# Reading a Nanobody Interface, One Substitution at a Time

Phe54 is the residue to notice first on this target, the plasmid stabilization protein from the Chryseobacterium group. It sits in a loop beside Ile53 and Phe55, a greasy patch with charge on both sides: acidic Glu56, Asp57 and Glu73 on one, basic Arg8 and Lys12 on the other. The binder is a nanobody, a single antibody domain that makes contact mainly through three loops, CDR1, CDR2 and CDR3.

Everything below, structures and outcomes alike, is computed; no assay stands behind it, and whether any of these designs really binds is unknown. Residues are numbered sequentially along each chain.

Target sequence: MKIEVTERFRDKVKRQMQYIALDKPLAAKKLNQLIFRKIKNISNYPKINRKSIFFEDENIRDLIVKGYLIVYEILSDEDKIVVFGFYKWEEKL

Starting design: QVQLQESGGGLVQAGGSLRLSCAASRSIFGNAVMNWYRQPPGMQRELVATIISDGSTNYADSVKGRFTISRDRARNTVYLQMNSLKPEDTGVYYCNALVADRERYDDYEYWGQGTQVTVSS

Backbone model:
Amino acid sequence: MKIEVTERFRDKVKRQMQYIALDKPLAAKKLNQLIFRKIKNISNYPKINRKSIFFEDENIRDLIVKGYLIVYEILSDEDKIVVFGFYKWEEKL
Amino acid sequence: QVQLQESGGGLVQAGGSLRLSCAASRSIFGNAVMNWYRQPPGMQRELVATIISDGSTNYADSVKGRFTISRDRARNTVYLQMNSLKPEDTGVYYCNALVADRERYDDYEYWGQGTQVTVSS
Repeated sequence: MKIEVTERFRDKVKRQMQYIALDKPLAAKKLNQLIFRKIKNISNYPKINRKSIFFEDENIRDLIVKGYLIVYEILSDEDKIVVFGFYKWEEKL
Repeated sequence: QVQLQESGGGLVQAGGSLRLSCAASRSIFGNAVMNWYRQPPGMQRELVATIISDGSTNYADSVKGRFTISRDRARNTVYLQMNSLKPEDTGVYYCNALVADRERYDDYEYWGQGTQVTVSS
């Protein structure tokens, strides 16, 4: 499956990494690499991540990476995945 | 754009009950996570309760068994029923919405203005 990452998503990740880098530049770099590595791996098993908390739709999934929630949609008819949502995630609840 | 408006706060004696309401300006419950936060005096804002798109709920340990989050899709309103109130529950309560838009492929966060809850001894 082809993975498309929206420009808005890239911009939100970039802003968050720039914020972290003000204090911890190496941690920001490592986190950025981890996020996009995990996104790349979605194409191997599109439904391995749990159903999205935002939608009642099995084709929308949530990937959690180091306190962030990443929302993507599986478009089977188009043989692609669109990565679009980026939220800071508090897992205590 | 989504606007959130809380109501139902006030002064209540310990052991009493209040129901908070959060009216959303349009239908969002099919693509939103709704939260109640509270900010006790002199403390940081803390997450109290969550209801997700399928209706599932979660609560902070400090309020489990006493508070219930619910929603009314027809009225675009989320509620927080607060029973057995304690002085420690005093604070400003905020409604929060995390909204995912699958048509525009975007995401948003909205906050209400807050409603004061005061629990007296």

In the starting model, the binder's Val33, Ser53, Leu98 and Ala100 lie against the target's Phe54. Its Arg102 pairs with the target's Asp57 and Glu73, and its Asp106 and Asp107 face the basic side. Each step makes one or more substitutions in the best design so far, which at first is the starting design.

## Step 1: A100W

How is binding affected by A100W, in CDR3?

Prediction: Negatively. Binding is expected to be plainly weaker, and the starting design remains the best design so far.

Ala100 rests on the target's Phe54 and Phe55, and its backbone hydrogen-bonds to Tyr87. Trp100 touches more of the target, adding Phe84, Gly85 and Tyr87, but that backbone bond goes. So do the backbone bonds from the binder's Val99 to Tyr87 and from Asp107 to Lys12. The likely reason is size: the large side chain seems to cost the loop its backbone bonding.

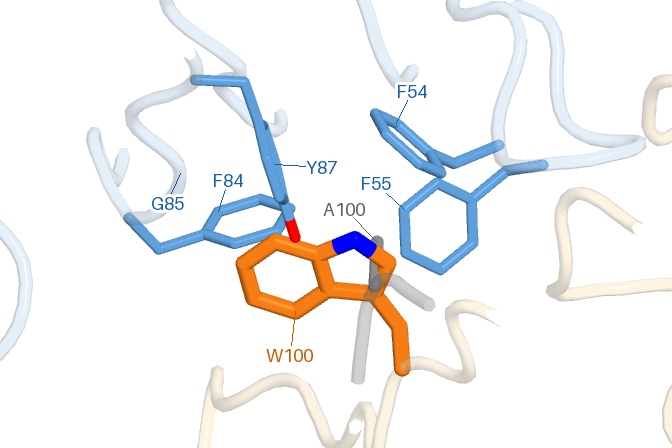
Close-up of A100W, with the old side chain gray, the new one orange and the target's Phe54, Phe55, Phe84, Gly85 and Tyr87 blue. These views use one predicted model apiece and draw its polar contacts as dashes; a bond that most other predictions lack is treated as absent in the text.

## Step 2: S53A + Y59N + R102G

Would S53A + Y59N + R102G, two changes in CDR2 and one in CDR3, be a gain or a loss for binding to the target?

Prediction: A loss, and a large one. The best design so far is unchanged.

Before the change, Ser53 hydrogen-bonds to the backbone of the target's 53–55 stretch, Tyr59 grazes Leu93, and Arg102 forms salt bridges with Asp57 and Glu73. Afterward the model can't place the binder reliably, so no new contacts can be read. Gly102 has no charge to offer the two acids, which may matter most, but the three substitutions aren't separated here.

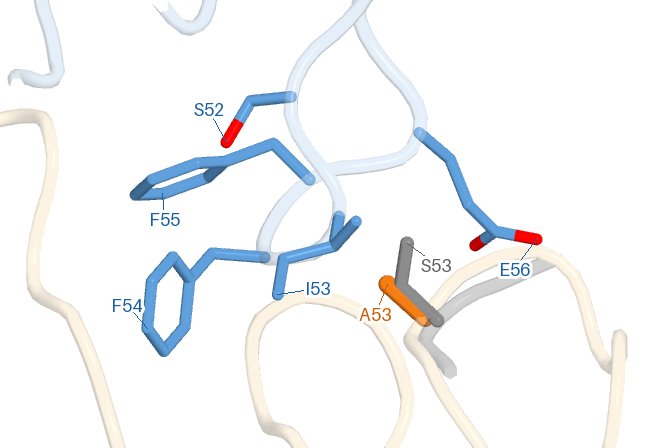
Close-up of S53A, with the target's Ser52, Ile53, Phe54, Phe55 and Glu56.

## Step 3: A32V + R102P

What does A32V + R102P, one change in CDR1 and one in CDR3, do to the binder's affinity for the target?

Prediction: Lowers it, by a large margin. The starting design is still the best design so far.

Ala32 has only slight contact with the target's Ile53 and Phe54. Arg102 does far more, lying on Phe55 and Ile60 and pairing with Asp57 and Glu73. With both replaced, the binder's position becomes uncertain. Proline, like glycine, is uncharged and can't pair with those acids, a plausible cause that this double change can't prove.

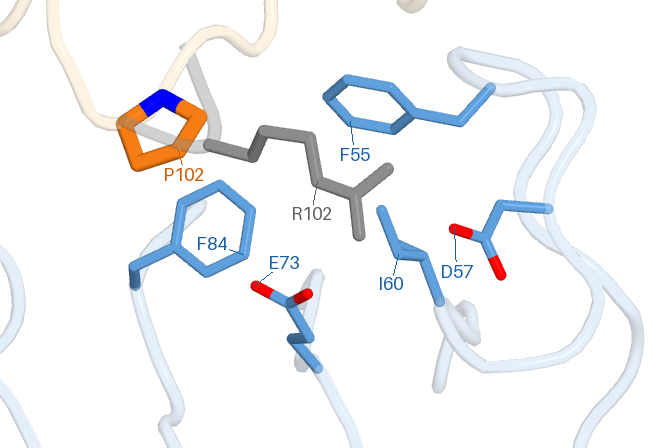
Close-up of R102P, the variant laid onto the earlier design's pose, with the target's Phe55, Asp57, Ile60, Glu73 and Phe84.

## Step 4: A100V

Is A100V, in CDR3, a gain-of-affinity substitution?

Prediction: No, it reduces affinity, and heavily. The best design so far stays the same.

Val100 keeps the contact with the target's Phe54 and Phe55 and reaches Phe84 and Tyr87 as well. Yet residue 100 loses its backbone bond to Tyr87, and both Asp106 and Asp107 lose contacts with Lys12. As with tryptophan, added bulk at this position probably disturbs the loop, though size alone doesn't explain why the smaller valine fares worse.

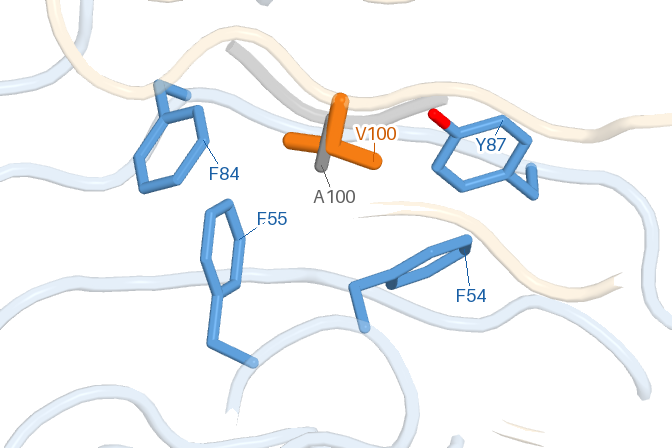
Close-up of A100V, with the target's Phe54, Phe55, Phe84 and Tyr87.

## Step 5: T50V + Y105S

Give a verdict on T50V + Y105S, one change in CDR2 and one in CDR3: tighter, looser, or same binding?

Prediction: Looser, by a wide margin. The starting design remains the best design so far.

Thr50 lies at the edge, near the target's Leu93, and Val50 settles against that residue more firmly. Tyr105 is more central: it covers Thr6, Glu73, Val82 and Phe84 and hydrogen-bonds to Glu73. Ser105 keeps Phe84, gains Arg8 and loses the rest, while the binder's Arg102 drops its salt bridge with Asp57. Losing a broad aromatic side chain is the likelier cause, though the two changes come together.

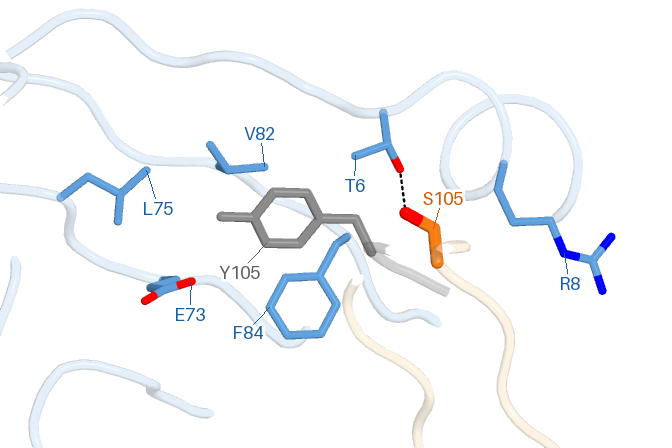
Close-up of Y105S, with the target's Thr6, Arg8, Glu73, Leu75, Val82 and Phe84.

## Step 6: N31G

Is N31G, in CDR1, likely to make the binder stickier toward the target?

Prediction: Yes, likely stickier, by a plain margin. The design with Gly31 becomes the best design so far.

Asn31 lies against the target's Phe55. Gly31 has no side chain and only skims Phe54 and Phe55, so the gain comes despite a lost contact. Perhaps a polar side chain earns little against an aromatic ring, but the contacts don't show where the improvement comes from.

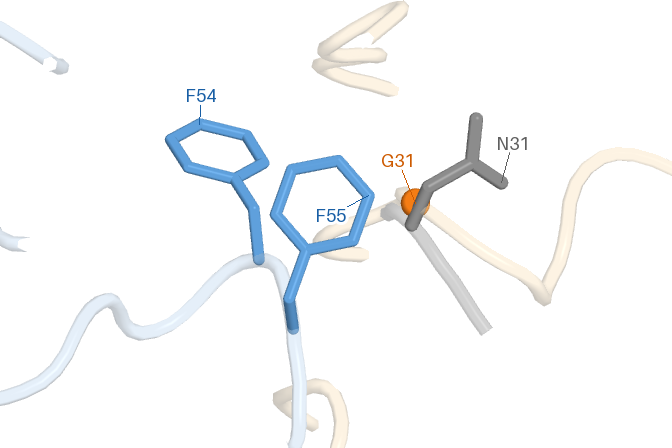
Close-up of N31G, with the target's Phe54 and Phe55.

## Step 7: V33R + R102K + Y105K

How is binding affected by V33R + R102K + Y105K, one change in CDR1 and two in CDR3?

Prediction: Negatively, and severely. The Gly31 design is kept.

Val33 sits on the target's Ile53 and Phe54, Arg102 pairs with Asp57 and Glu73, and Tyr105 covers Glu73, Val82 and Phe84. After the change, the model offers no dependable placement. Lys102 keeps the positive charge, so charge at 102 can't be the whole story. Putting charged side chains at 33 and 105, where the target offers greasy surface, is a reasonable suspect.

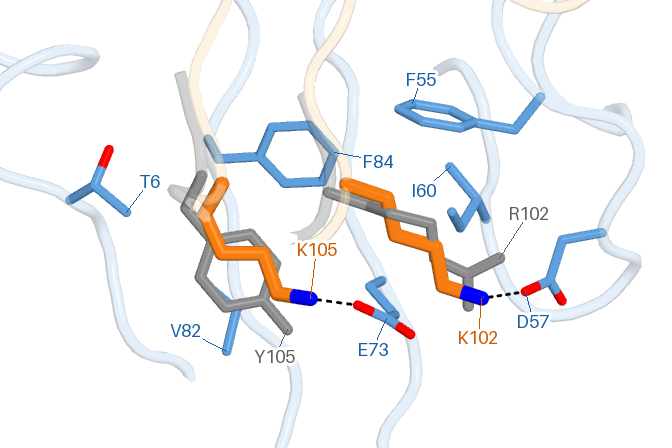
Close-up of Y105K and R102K, with the target's Thr6, Phe55, Asp57, Ile60, Glu73, Val82 and Phe84.

## Step 8: S53A + D106L

Would S53A + D106L, one change in CDR2 and one in CDR3, be a gain or a loss for binding to the target?

Prediction: A gain, and a plain one. Both substitutions are carried forward in the new best design so far.

Ala53 gives up the serine's side-chain hydrogen bonds but keeps the backbone pairing with the target's Ile53 and the contact with Phe54 and Phe55. Leu106 abandons the salt bridges that Asp106 made with Arg8 and Lys12. The neighboring Asp107 now pairs with Arg8 too, which may compensate for the lost charge. The share owed to each substitution is unknown.

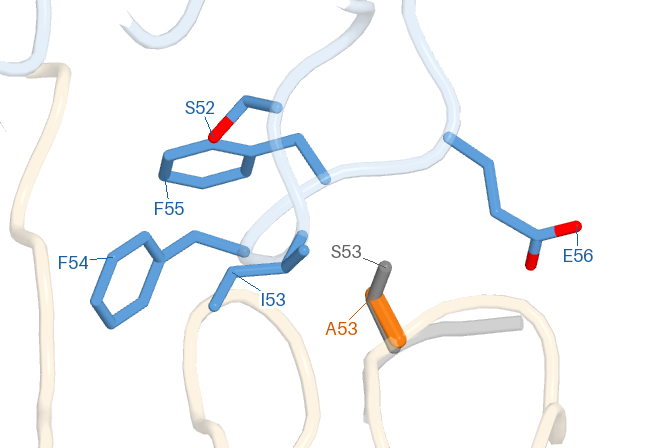
Close-up of S53A, with the target's Ser52, Ile53, Phe54, Phe55 and Glu56.

## Step 9: G31K + I52R

What does G31K + I52R, one change in CDR1 and one in CDR2, do to the binder's affinity for the target?

Prediction: Lowers it, by a large margin. The design from step 8 remains the best design so far.

Lys31 adds no firm contact, only grazing the target's Phe54. Arg52 still touches Ile53, as Ile52 did, but brings its positive charge close to the target's Arg50. Repulsion between like charges is a sensible explanation, though Lys31 may share the blame. The backbone bond from the binder's Ala100 to Tyr87 also disappears.

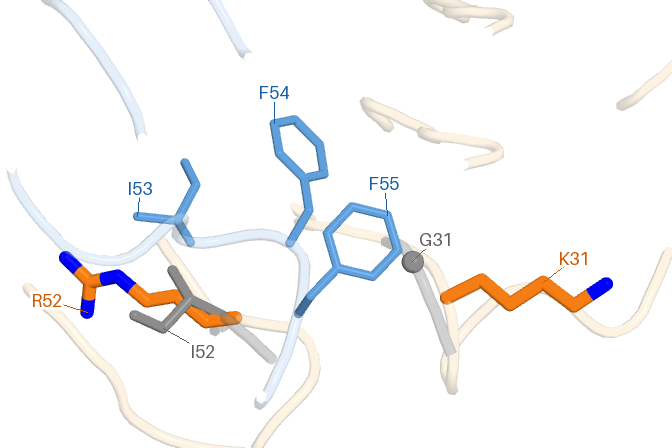
Close-up of I52R and G31K, with the target's Ile53, Phe54 and Phe55.

## Step 10: E103S + L106D

Is E103S + L106D, both in CDR3, a gain-of-affinity substitution?

Prediction: No, it reduces affinity, by a plain margin. The best design so far is unchanged.

Residue 103 has no steady contact with the target before or after. Asp106 regains salt bridges with Arg8 and Lys12, but the neighboring Asp107 loses its salt bridge and backbone bond to Arg8, and its side-chain bond to the backbone of Phe86. The two neighboring acids may be competing for the same basic partners, so one gains what the other gives up.

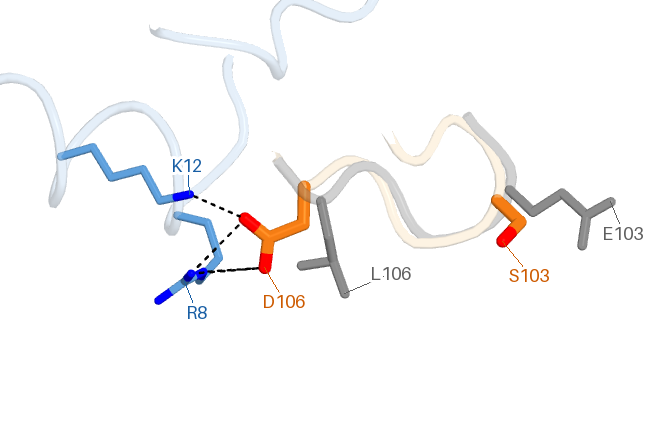
Close-up of L106D and E103S, with the target's Arg8 and Lys12.

## Step 11: I52S

Give a verdict on I52S, in CDR2: tighter, looser, or same binding?

Prediction: Looser, plainly so. Ile52 stays in the best design so far.

Ser52 still touches the target's Ile53, but it is smaller and more polar than isoleucine, and so probably a poorer match for a greasy neighbor. Elsewhere, the binder's Ala53 loses its contact with Phe55, and Ala100 its backbone bond to Tyr87.

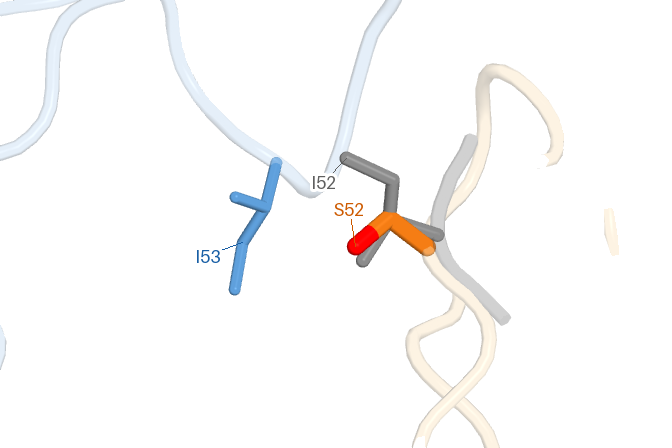
Close-up of I52S, with the target's Ile53.

## Step 12: V99S + L106Q + Y108D

Is V99S + L106Q + Y108D, all in CDR3, likely to make the binder stickier toward the target?

Prediction: No, likely less sticky, by a plain margin. The best design so far holds.

Ser99 keeps the backbone bond to the target's Tyr87. Gln106 rests on Arg8, and Asp108 forms a new salt bridge with it, where Tyr108 had only grazed Arg8 and Tyr87. The one listed loss is Ala100's backbone bond to Tyr87. These contacts don't clearly explain the result, nor say which substitution is responsible.

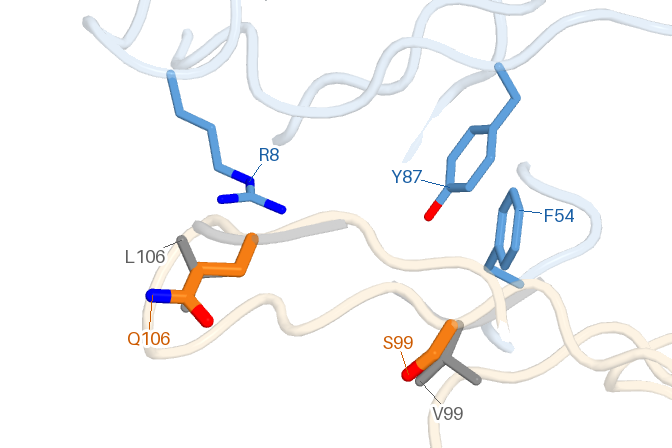
Close-up of V99S and L106Q, with the target's Arg8, Phe54 and Tyr87.

## Step 13: G30S + L106D + D107S

How is binding affected by G30S + L106D + D107S, one change in CDR1 and two in CDR3?

Prediction: Positively, by a plain margin. All three substitutions enter the new best design so far.

Position 30 only skims the target's Phe55, before and after. Asp106 again pairs with Arg8 and Lys12. Ser107 gives up the salt bridges of Asp107 but hydrogen-bonds to Lys12, keeps its side-chain bond to the backbone of Phe86, and still lies on Gly85 and Tyr87. One acid beside a small polar residue may share this basic corner better than two acids, but the substitutions aren't tested apart.

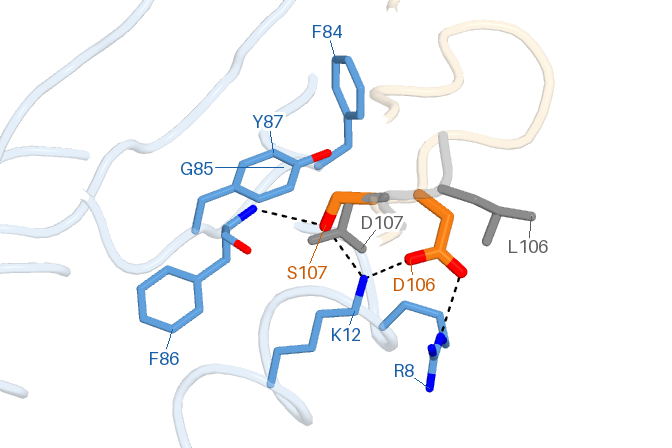
Close-up of D107S and L106D, with the target's Arg8, Lys12, Phe84, Gly85, Phe86 and Tyr87.

## Step 14: A32V

Would A32V, in CDR1, be a gain or a loss for binding to the target?

Prediction: Neither one; binding is expected to stay about the same. The design from step 13 is kept.

Both Ala32 and Val32 merely graze the target's Phe54, so a little extra greasy bulk has almost nothing to act on. The result also casts light on step 3, where A32V came with R102P: the proline now looks the likelier cause of that large loss, although the background design differs.

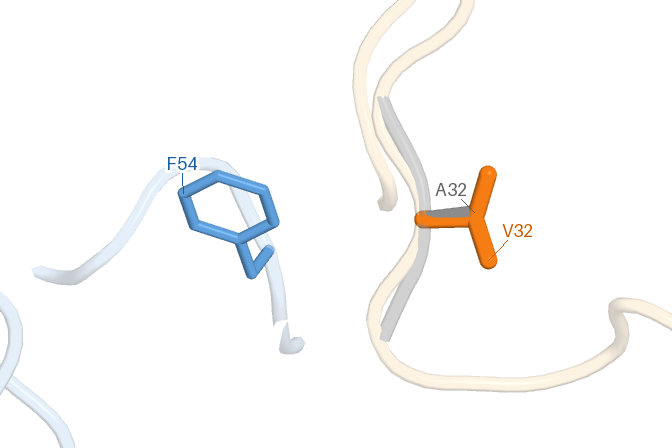
Close-up of A32V, with the target's Phe54.

## Step 15: G31Q

What does G31Q, in CDR1, do to the binder's affinity for the target?

Prediction: Nothing meaningful; affinity holds about steady. Gly31 stays in the best design so far.

Gln31 lies against the target's Phe55, which Gly31 only skims. The added contact brings no predicted benefit, in keeping with the idea from step 6 that a polar side chain earns little on this ring.

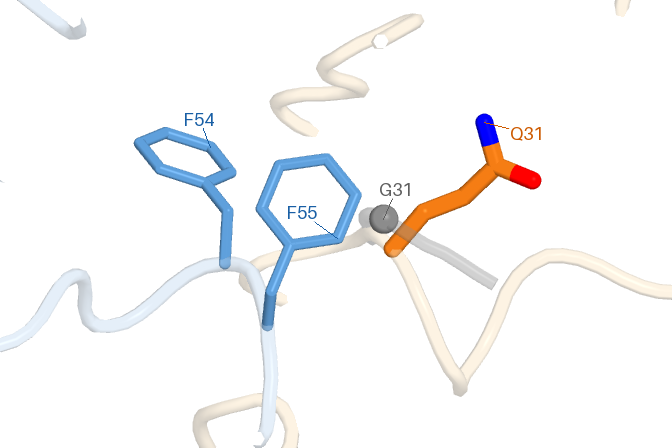
Close-up of G31Q, with the target's Phe54 and Phe55.

## Step 16: V33I + L98I

Is V33I + L98I, one change in CDR1 and one in CDR3, a gain-of-affinity substitution?

Prediction: No, it reduces affinity, by a plain margin. The best design so far stands.

Ile33 keeps the target's Ile53 and Phe54 and adds Trp89, while Ile98 keeps Phe54 and Tyr87. Nothing is lost on paper, so the contacts don't explain the drop. A change of side-chain shape in a close-fitting spot is possible, but unproven.

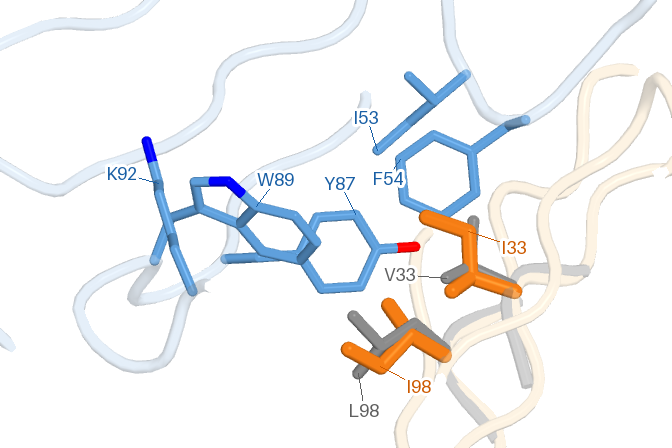
Close-up of L98I and V33I, with the target's Ile53, Phe54, Tyr87, Trp89 and Lys92.

## The best design and what this target wants

The overall best is the design from step 13, predicted to bind far better than the starting design. It differs from the start by G30S + N31G + S53A + D107S; position 106 is aspartate again.

Final design: QVQLQESGGGLVQAGGSLRLSCAASRSIFSGAVMNWYRQPPGMQRELVATIIADGSTNYADSVKGRFTISRDRARNTVYLQMNSLKPEDTGVYYCNALVADRERYDSYEYWGQGTQVTVSS

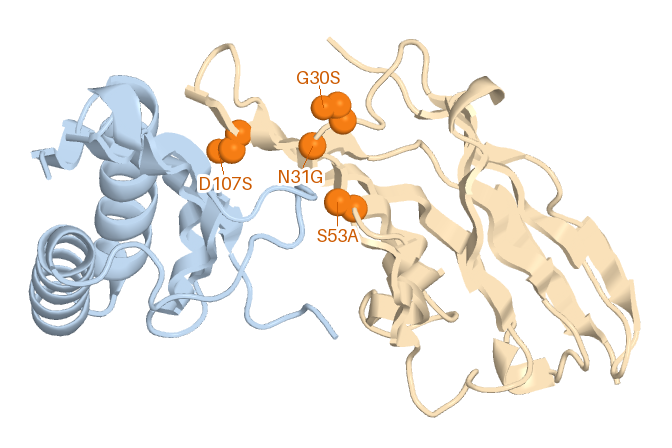
The whole final complex, with the target pale blue, the binder pale orange and the side chains that differ from the start shown as orange spheres.

Against the greasy patch at the target's Ile53, Phe54 and Phe55, the predictions favor modest, nonpolar binder side chains. Position 100 has the clearest rule: keep alanine, since both larger replacements lose on their own. Position 52 favors isoleucine: serine alone is worse, and arginine, tested with a second change, is far worse near the target's Arg50. Valine at 33 and leucine at 98 look worth keeping, though they were never tested singly.

Against the acids Asp57 and Glu73, the predictions favor arginine at 102. Glycine, proline and lysine all accompany large losses, always alongside other changes. Tyrosine at 105 has similar support: serine and lysine both appear in far weaker designs, again in company.

Against the basic pair Arg8 and Lys12, the best design uses aspartate at 106 and serine at 107. This looks like a matter of combination: the same aspartate sits in a weaker design when 107 is also aspartate and 103 is changed.

The edges are more forgiving. Position 32 accepts alanine or valine, and position 31 does equally well with glycine or glutamine, while asparagine there is weaker than glycine. At 53, alanine serves in the best design, but its own effect is never isolated.

What to avoid, on these predictions, is bulk at 100, positive charge at 52, and judging a substitution by how many contacts it adds: several here touch more of the target and are still expected to bind less well.